Scientist: The target is the pyruvate/ketoisovalerate oxidoreductase catalytic domain-containing protein from a Candidatus Bathyarchaeota archaeon. Where does our 72-residue minibinder sit on it?

The target sequence is MSSGTRVEIRVAGFGGQGVITAGYVLANAAAIYGGLHGLMTQSYGPEARGGACKADIIVSGDPIDYPKASCVDFLVALSLDAYTTFRASVRPGGAVIYEESLVDIPDREKTPGIRYYPVPALGAAQELGNPLAANMVMLGAVQALTGAVSPEALKGAVSDRFPKFKDLNLRAVDKGVELARRFL

The starting binder is EVLLRISGNVDAKEFPDAKIIIEVIPWTEKERKAAPQPGLFYRVRIVERDGNRYIFIFFTLQDLLNFLRSLQ

This is the structural model for those sequences.
Amino acid sequence: MSSGTRVEIRVAGFGGQGVITAGYVLANAAAIYGGLHGLMTQSYGPEARGGACKADIIVSGDPIDYPKASCVDFLVALSLDAYTTFRASVRPGGAVIYEESLVDIPDREKTPGIRYYPVPALGAAQELGNPLAANMVMLGAVQALTGAVSPEALKGAVSDRFPKFKDLNLRAVDKGVELARRFL
Amino acid sequence: EVLLRISGNVDAKEFPDAKIIIEVIPWTEKERKAAPQPGLFYRVRIVERDGNRYIFIFFTLQDLLNFLRSLQ
Repeated sequence: MSSGTRVEIRVAGFGGQGVITAGYVLANAAAIYGGLHGLMTQSYGPEARGGACKADIIVSGDPIDYPKASCVDFLVALSLDAYTTFRASVRPGGAVIYEESLVDIPDREKTPGIRYYPVPALGAAQELGNPLAANMVMLGAVQALTGAVSPEALKGAVSDRFPKFKDLNLRAVDKGVELARRFL
Repeated sequence: EVLLRISGNVDAKEFPDAKIIIEVIPWTEKERKAAPQPGLFYRVRIVERDGNRYIFIFFTLQDLLNFLRSLQ
């Protein structure tokens, strides 16, 4: 029986919300810093312009033999359009992690058997002094809620990727982990 | 930068009638120091005939080869 569970995570939002960067950092954390198998996929289509963009991340203790994800364990929705576009891709028993200030999901619209985690990442990034760190706040929450990588592996990848703004982005990750604790 | 680039076509169940480009890229110096072995990562670009495009980033040769085998 496989003990190295495969976790499929989709990060989606508008261009400029750091979707591709967040996906890369997470996959890099798994593969380089975590000793796991990690892969990032980004996709574009004729409809991607002006709409949601996405990055898919697969993390596994075993070699990855199928890199295309049509359904996911976790959807990280940074915008309402991203949630609306990709909500159907969440597997039964999966979860939606979402930017609380930009995505409103009334309880009556929630799918039974899916977990919903509102995270106020943009507001937290603003309080840290730079709203552009919201994707790193969200990644901290994603680490805590998914367990896909260790917090140490995530911080290593963040430090490597952002040497100039390392301290801000590491604080953003820590804040995201803190914000997720209310759900754990 | 890119150490090797291979271009071709693939006609597989998951990617019918598509173009494929595989690039081999060395890890940065910081990534090499973080990992026990220096390595390469692999960027695969696939363009389907309907205009959808994919970029896959693999961090081991084994994962790339597993993907390529899956394209049969």

Colleague: It lies along the target's strand from His37 to Tyr44, flanked by a helix bearing Tyr24 to Tyr33 and a loop from Pro63 to Lys68. All structures and outcomes here are computer predictions, not measurements. Each mutant is compared with the template, the best design so far.

Scientist: With Y54Q, is binding tightened or loosened?

Colleague: Seemingly neither, in the prediction. Tyr54, on the binder's fourth strand, lies against the target's Ser43 and Lys68. Glutamine keeps only Ser43, so the ring's contact with Lys68 looks dispensable. The template stays.

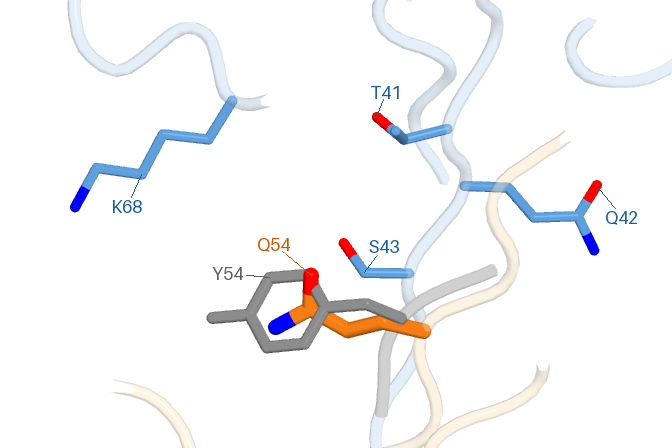
Y54Q near the target's Ser43 and Lys68, with the old side chain gray, the new one orange and target residues blue. Here and below, any dashes link polar atoms that lie close in one sampled model; the text counts only contacts that most of the models share.

Scientist: Does I55L make the binder stick better?

Colleague: No, predicted binding stays roughly where it was, and we keep isoleucine. Binder Ile55 pairs its backbone with the target's Gln42 and touches Gln42 and Tyr44. Leucine is similarly hydrophobic, but its placement is too uncertain to say which contacts survive.

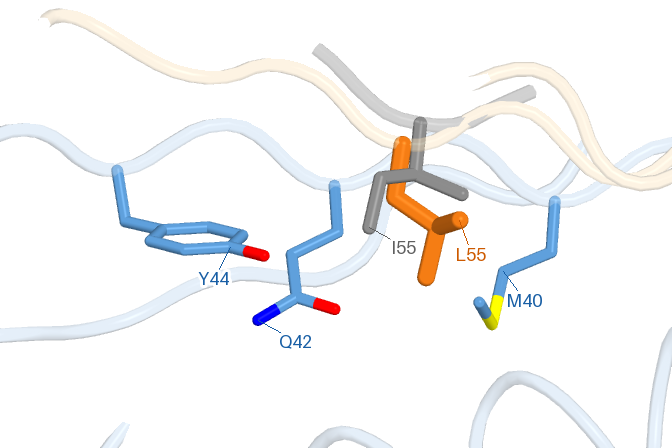
I55L with the target's Met40, Gln42 and Tyr44.

Scientist: Is F67I a neutral change?

Colleague: No, it's predicted to be detrimental, so it is dropped. Phe67, in the binder's second helix, rests on the target's Pro67. Aromatic faces suit proline rings, and a branched isoleucine may fit less well, though the mutant has no reliable pose to confirm that.

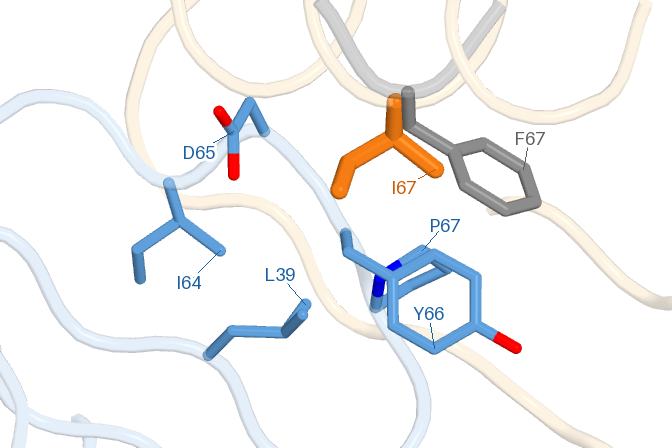
F67I beside the target's Leu39 and its loop from Ile64 to Pro67.

Scientist: Would K30R count as affinity maturation?

Colleague: No, computed affinity stays flat. Lys30, in the binder's first helix, touches the target's Asp160. Arginine instead meets the target's Pro163 and sits near the like charge of Arg161, apparently an even trade. Lysine remains.

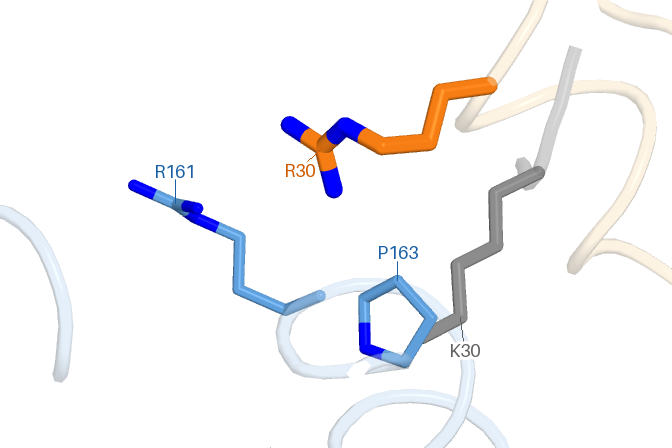
K30R near the target's Arg161 and Pro163, with the old binder laid onto the new pose.

Scientist: Are F56L and F58L together tolerated without loss of affinity?

Colleague: Yes, with predicted affinity unchanged. On the binder's fourth strand, position 56 still touches the target's Thr41 and position 58 its Leu39, though both lose the target's Pro67. Smaller hydrophobic side chains seem sufficient, but without a gain the phenylalanines stay.

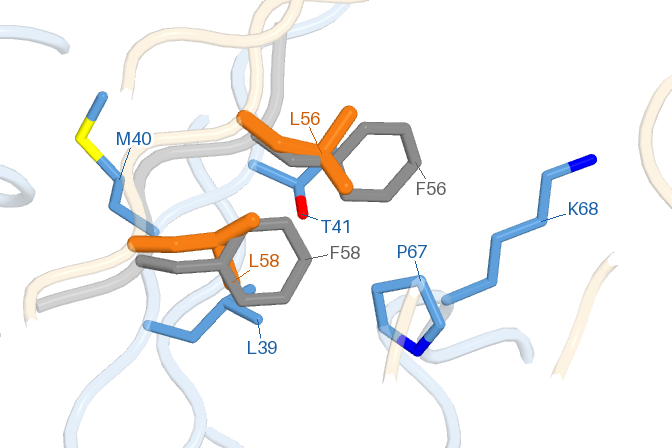
F56L and F58L with the target's Leu39, Thr41 and Pro67.

Scientist: Which bin does N52D go in: stronger binder, weaker binder or no change?

Colleague: No change is predicted. Asn52, on that same binder strand, only grazes the target's Tyr44, Gly45 and Pro46. Aspartate settles against Tyr44, but its charge finds no evident partner. We leave the template alone.

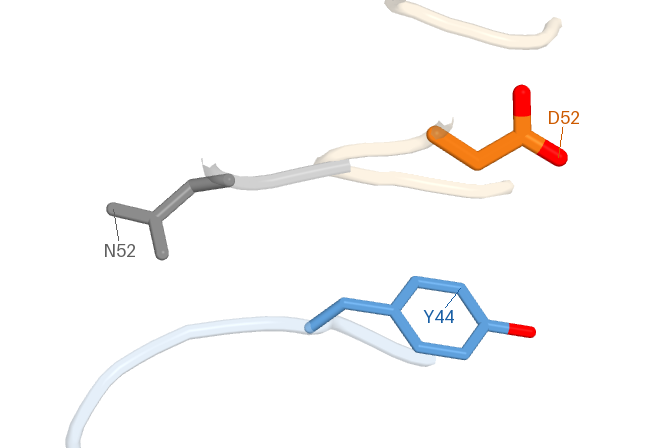
N52D beside the target's Tyr44, with the old binder laid onto the new pose.

Scientist: Does T60R tighten or loosen binding?

Colleague: It tightens it greatly, by the look of the prediction. Thr60, in a binder loop, hardly reaches the target's His37. Arginine lies against His37 and hydrogen-bonds to the target backbone at Ala31 and Leu36. Fuller contact with this patch may explain the gain, though it doesn't show which interaction matters. This mutant becomes the template.

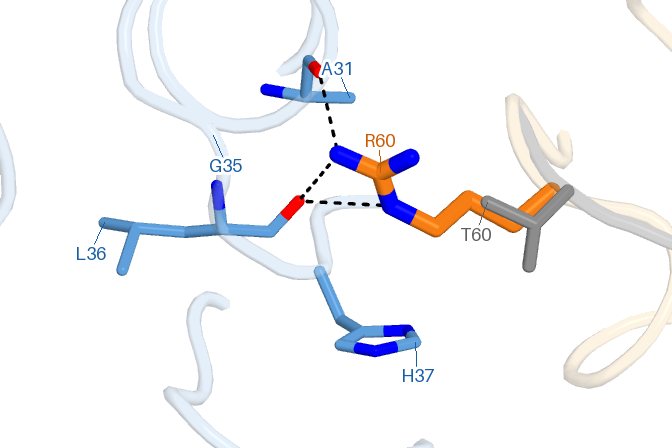
T60R with the target's Ala31, Leu36 and His37.

Scientist: Does the binder hold on better with D63R?

Colleague: No, modelled binding is far worse, so aspartate stays. Asp63, in the binder's second helix, nestles against the target's His37 and Ile64, hydrogen-bonding to the histidine and the Ile64 backbone. A long, positive arginine probably cannot replace that compact acceptor, although its own position is unresolved.

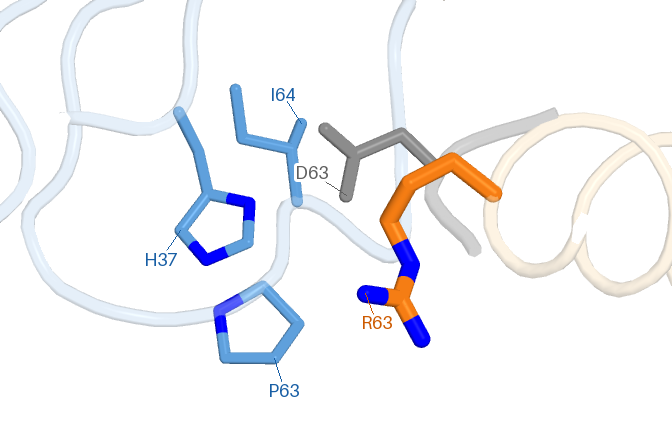
D63R with the target's His37, Pro63 and Ile64.

Scientist: Is combining F56W and F67L neutral for binding?

Colleague: No, it's predicted to be very detrimental, and we discard it. Both binder phenylalanines touch the target's Pro67, and Phe56 also meets its Thr41. Neither replacement is placed with confidence. Tryptophan may crowd the site, or losing the ring at binder position 67 may hurt, as with isoleucine; the pair can't separate these.

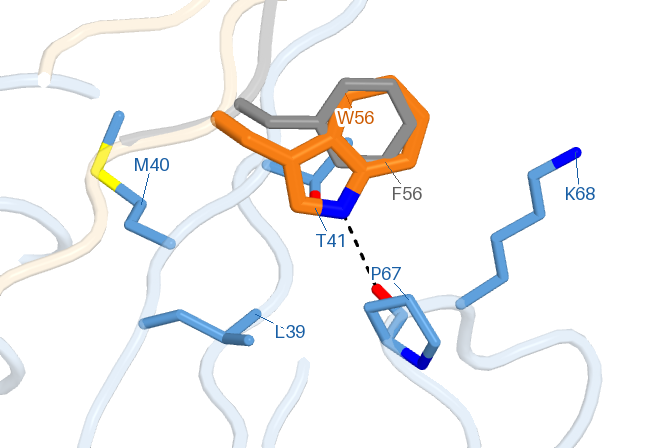
F56W with the target's Thr41, Pro67 and Lys68.

Scientist: Would E31L with R53M mature affinity?

Colleague: No, they erode predicted affinity and aren't kept. Binder Met53 preserves arginine's backbone pairing and packing with the target's Tyr44. In the binder's first helix, Leu31 touches the target's Asp160, giving up glutamate's hydrogen bond to Asn28 and contact with Ile32. Binder Lys30, Ala34 and Ile55 also lose packing. That makes E31L the likelier cause, but it isn't tested alone.

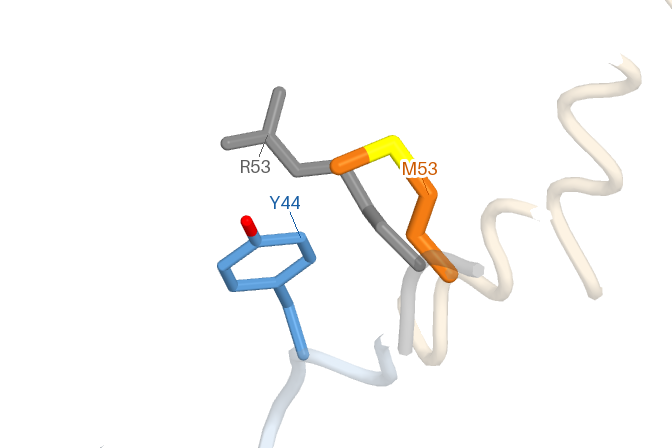
R53M against the target's Tyr44.

Scientist: Is F59R tolerated?

Colleague: No, much of the computed affinity is lost, so phenylalanine stays. From a binder loop, Phe59 covers Tyr24, Ala27, Asn28, Ala31 and Ile32 on the target's helix. Arginine offers only a hydrogen bond to the Ile32 backbone. Binder Phe58, Arg60 and Gln62 lose contacts too, while Glu14 gains a backbone bond to the target's Lys68. This largely nonpolar patch seems to need hydrophobic cover.

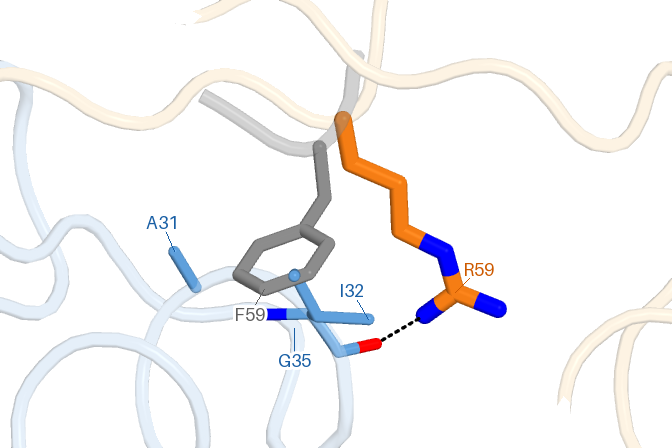
F59R near the target's Ala31, Ile32 and Gly35, with the old binder laid onto the new pose.

Scientist: How would you sort E14V: stronger, weaker or no change?

Colleague: A weaker binder, as modelled, so it is set aside. In the current template, the binder's loop residue Glu14 touches and hydrogen-bonds to the target's Tyr66. Valine has no polar side chain to offer and merely brushes the target's Lys68, which suggests that bond is useful.

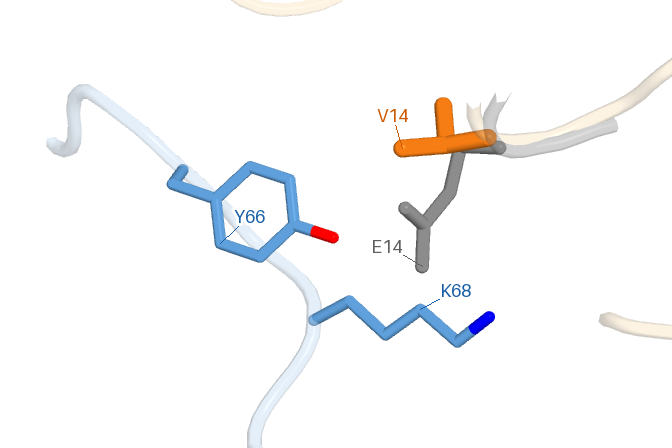
E14V with the target's Tyr66 and Lys68.

Scientist: With T28K and N66S, is binding tightened or loosened?

Colleague: Loosened a great deal, the prediction suggests, and neither is retained. Binder loop position 28 has no stable target contact before or after. In the binder's second helix, Asn66 hydrogen-bonds to the target's Ile64 backbone, whereas the shorter serine just touches Asp65. Binder Lys30 also loses the target's Asp160, and Glu31 its Asn28 and Ile32. Either mutation could be responsible.

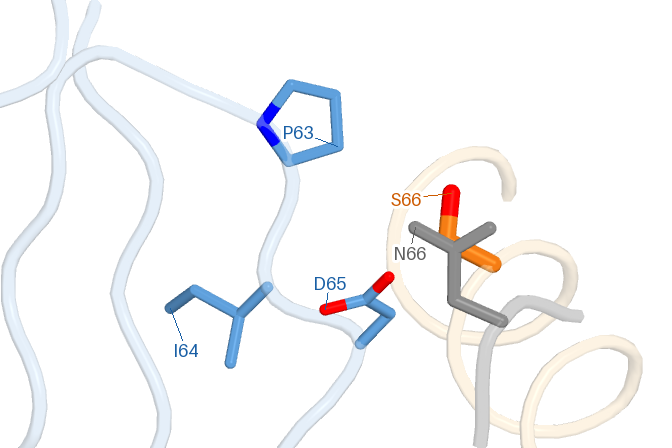
N66S with the target's Pro63, Ile64 and Asp65.

Scientist: Do E14D and Y54W together make the binder stick better?

Colleague: Yes, they improve predicted binding, and both enter the template. Binder Asp14 keeps the hydrogen bond to the target's Tyr66, though not the packing. Binder Trp54 keeps the target's Ser43 and Lys68, and its broader ring adds Thr41. Elsewhere, binder Glu31, Ala35 and Asn66 pick up the target's Asp160, Ile32 and Asp65, respectively. The extra coverage may help, but the credit belongs to the pair.

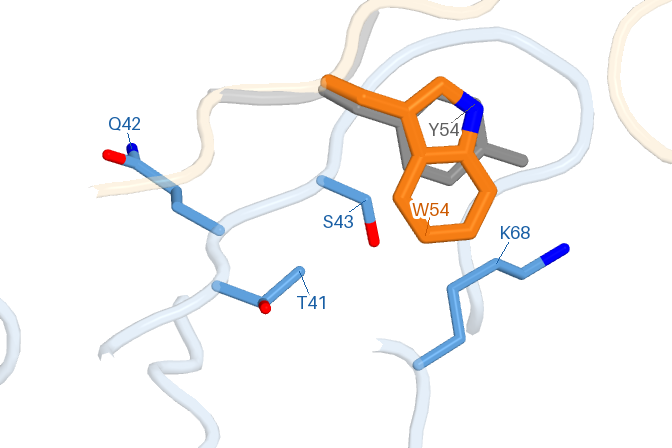
Y54W with the target's Thr41, Ser43 and Lys68.

Scientist: Is N52S with I57T a neutral change?

Colleague: No, it's computed to be beneficial, and both are carried forward. Binder Ser52 skims the target's Tyr44 to Pro46 just as asparagine does. Further along the strand, Thr57 retains the backbone pairing with the target's Met40 but sheds isoleucine's packing against Met40 and Tyr24. These contacts don't explain the gain.

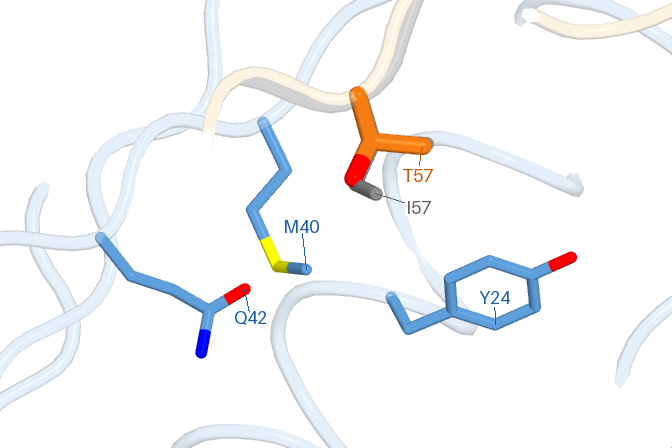
I57T with the target's Tyr24, Met40 and Gln42.

Scientist: Would W27L be an affinity-maturing mutation?

Colleague: Yes, it matures predicted affinity and joins the template. In this binder loop, tryptophan and leucine both rest on the target's Ile32. Binder Thr28 loses a hydrogen bond to the target's Asp160, but binder Glu31 no longer sits close to that same acid. Relief of repulsion could be the reason, with leucine supplying enough hydrophobic contact.

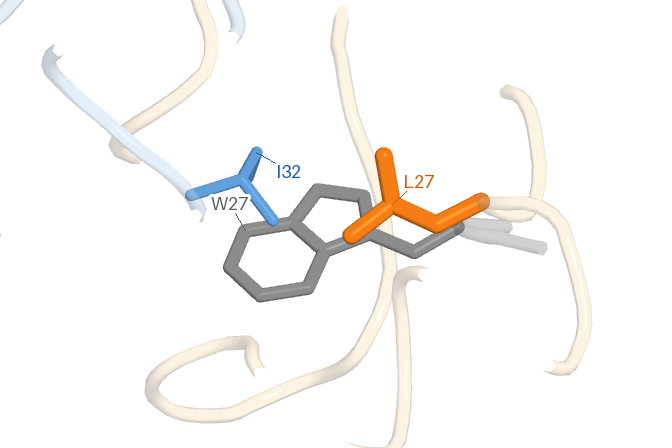
W27L against the target's Ile32.

Scientist: Is R60D tolerated without loss of affinity?

Colleague: Yes, modelled affinity is about the same, and arginine stays. Binder Asp60 still lies against the target's His37 but forms neither backbone hydrogen bond to Ala31 or Leu36. So those bonds and the positive charge appear unnecessary in this template.

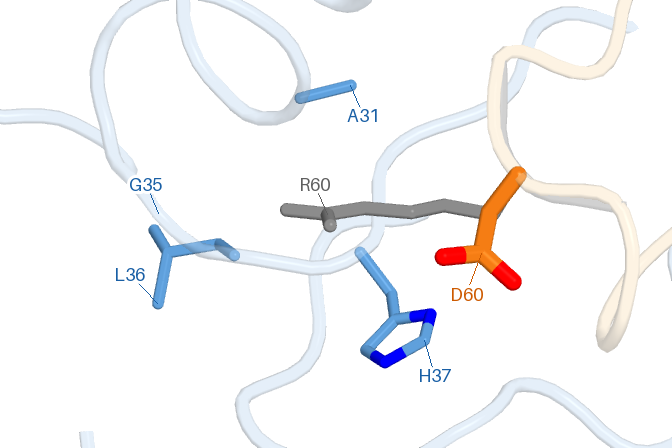
R60D with the target's Ala31, Leu36 and His37.

Scientist: And which bin for R60H: stronger, weaker or no change?

Colleague: No change in the prediction, so the template stands. Binder His60 touches the target's Ala31 and His37, without arginine's hydrogen bonds. Arginine, aspartate and histidine all reach His37, which threonine scarcely does, so that shared contact is the likeliest reason for the earlier gain.

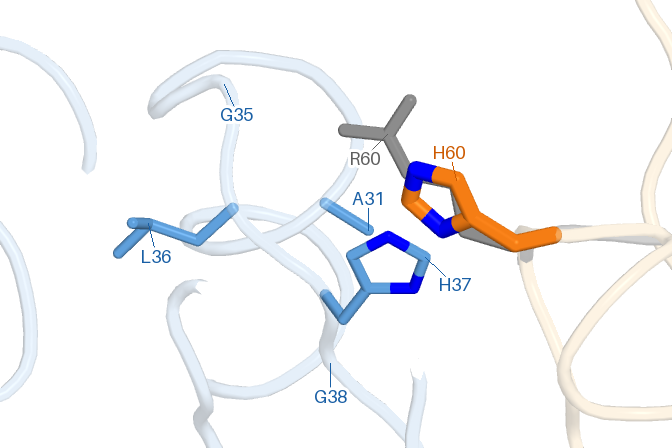
R60H with the target's Ala31, Leu36 and His37.

Scientist: Which design is best overall?

Colleague: The one carrying E14D, W27L, N52S, Y54W, I57T and T60R. It is predicted to bind far better than the start, with a confidently modelled interface in which binder Thr57 does touch the target's Tyr24.

Its sequence is EVLLRISGNVDAKDFPDAKIIIEVIPLTEKERKAAPQPGLFYRVRIVERDGSRWIFTFFRLQDLLNFLRSLQ

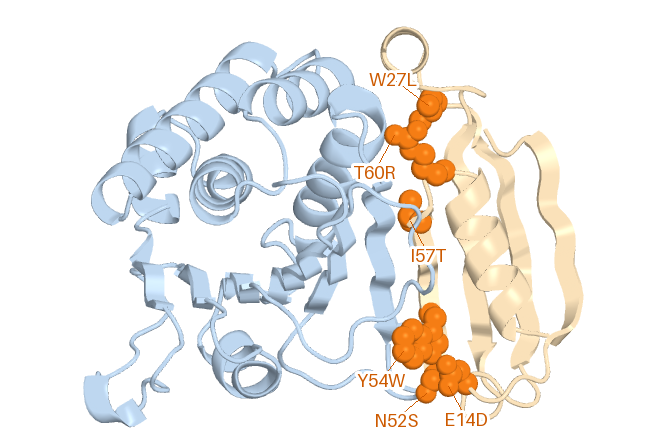
The whole final complex, with the target pale blue, the binder pale orange and side chains that differ from the start as orange spheres.

Scientist: What does this target want from a binder?

Colleague: The predictions favor a strand whose backbone, at binder positions 53, 55 and 57, pairs with the target's Tyr44, Gln42 and Met40. Several side chains along it seem forgiving, with leucine tolerated at 55, 56 and 58. Tryptophan at 54, serine at 52 and threonine at 57 are favored, though only as parts of paired mutations.

The flanks look more demanding. The models prefer phenylalanine at binder position 59 over the target's helix, and at 67 against the target's Pro67. They favor aspartate at 63 for the target's His37 and Ile64, a side chain at 60 that reaches His37, an acid at 14 to hydrogen-bond with the target's Tyr66, and leucine over tryptophan at 27 beside the target's Ile32.

They argue against arginine at binder positions 59 or 63, isoleucine at 67 and valine at 14. Less certainly, since the evidence comes from double mutants, they favor keeping the binder's Glu31 and Asn66 and avoiding tryptophan at 56.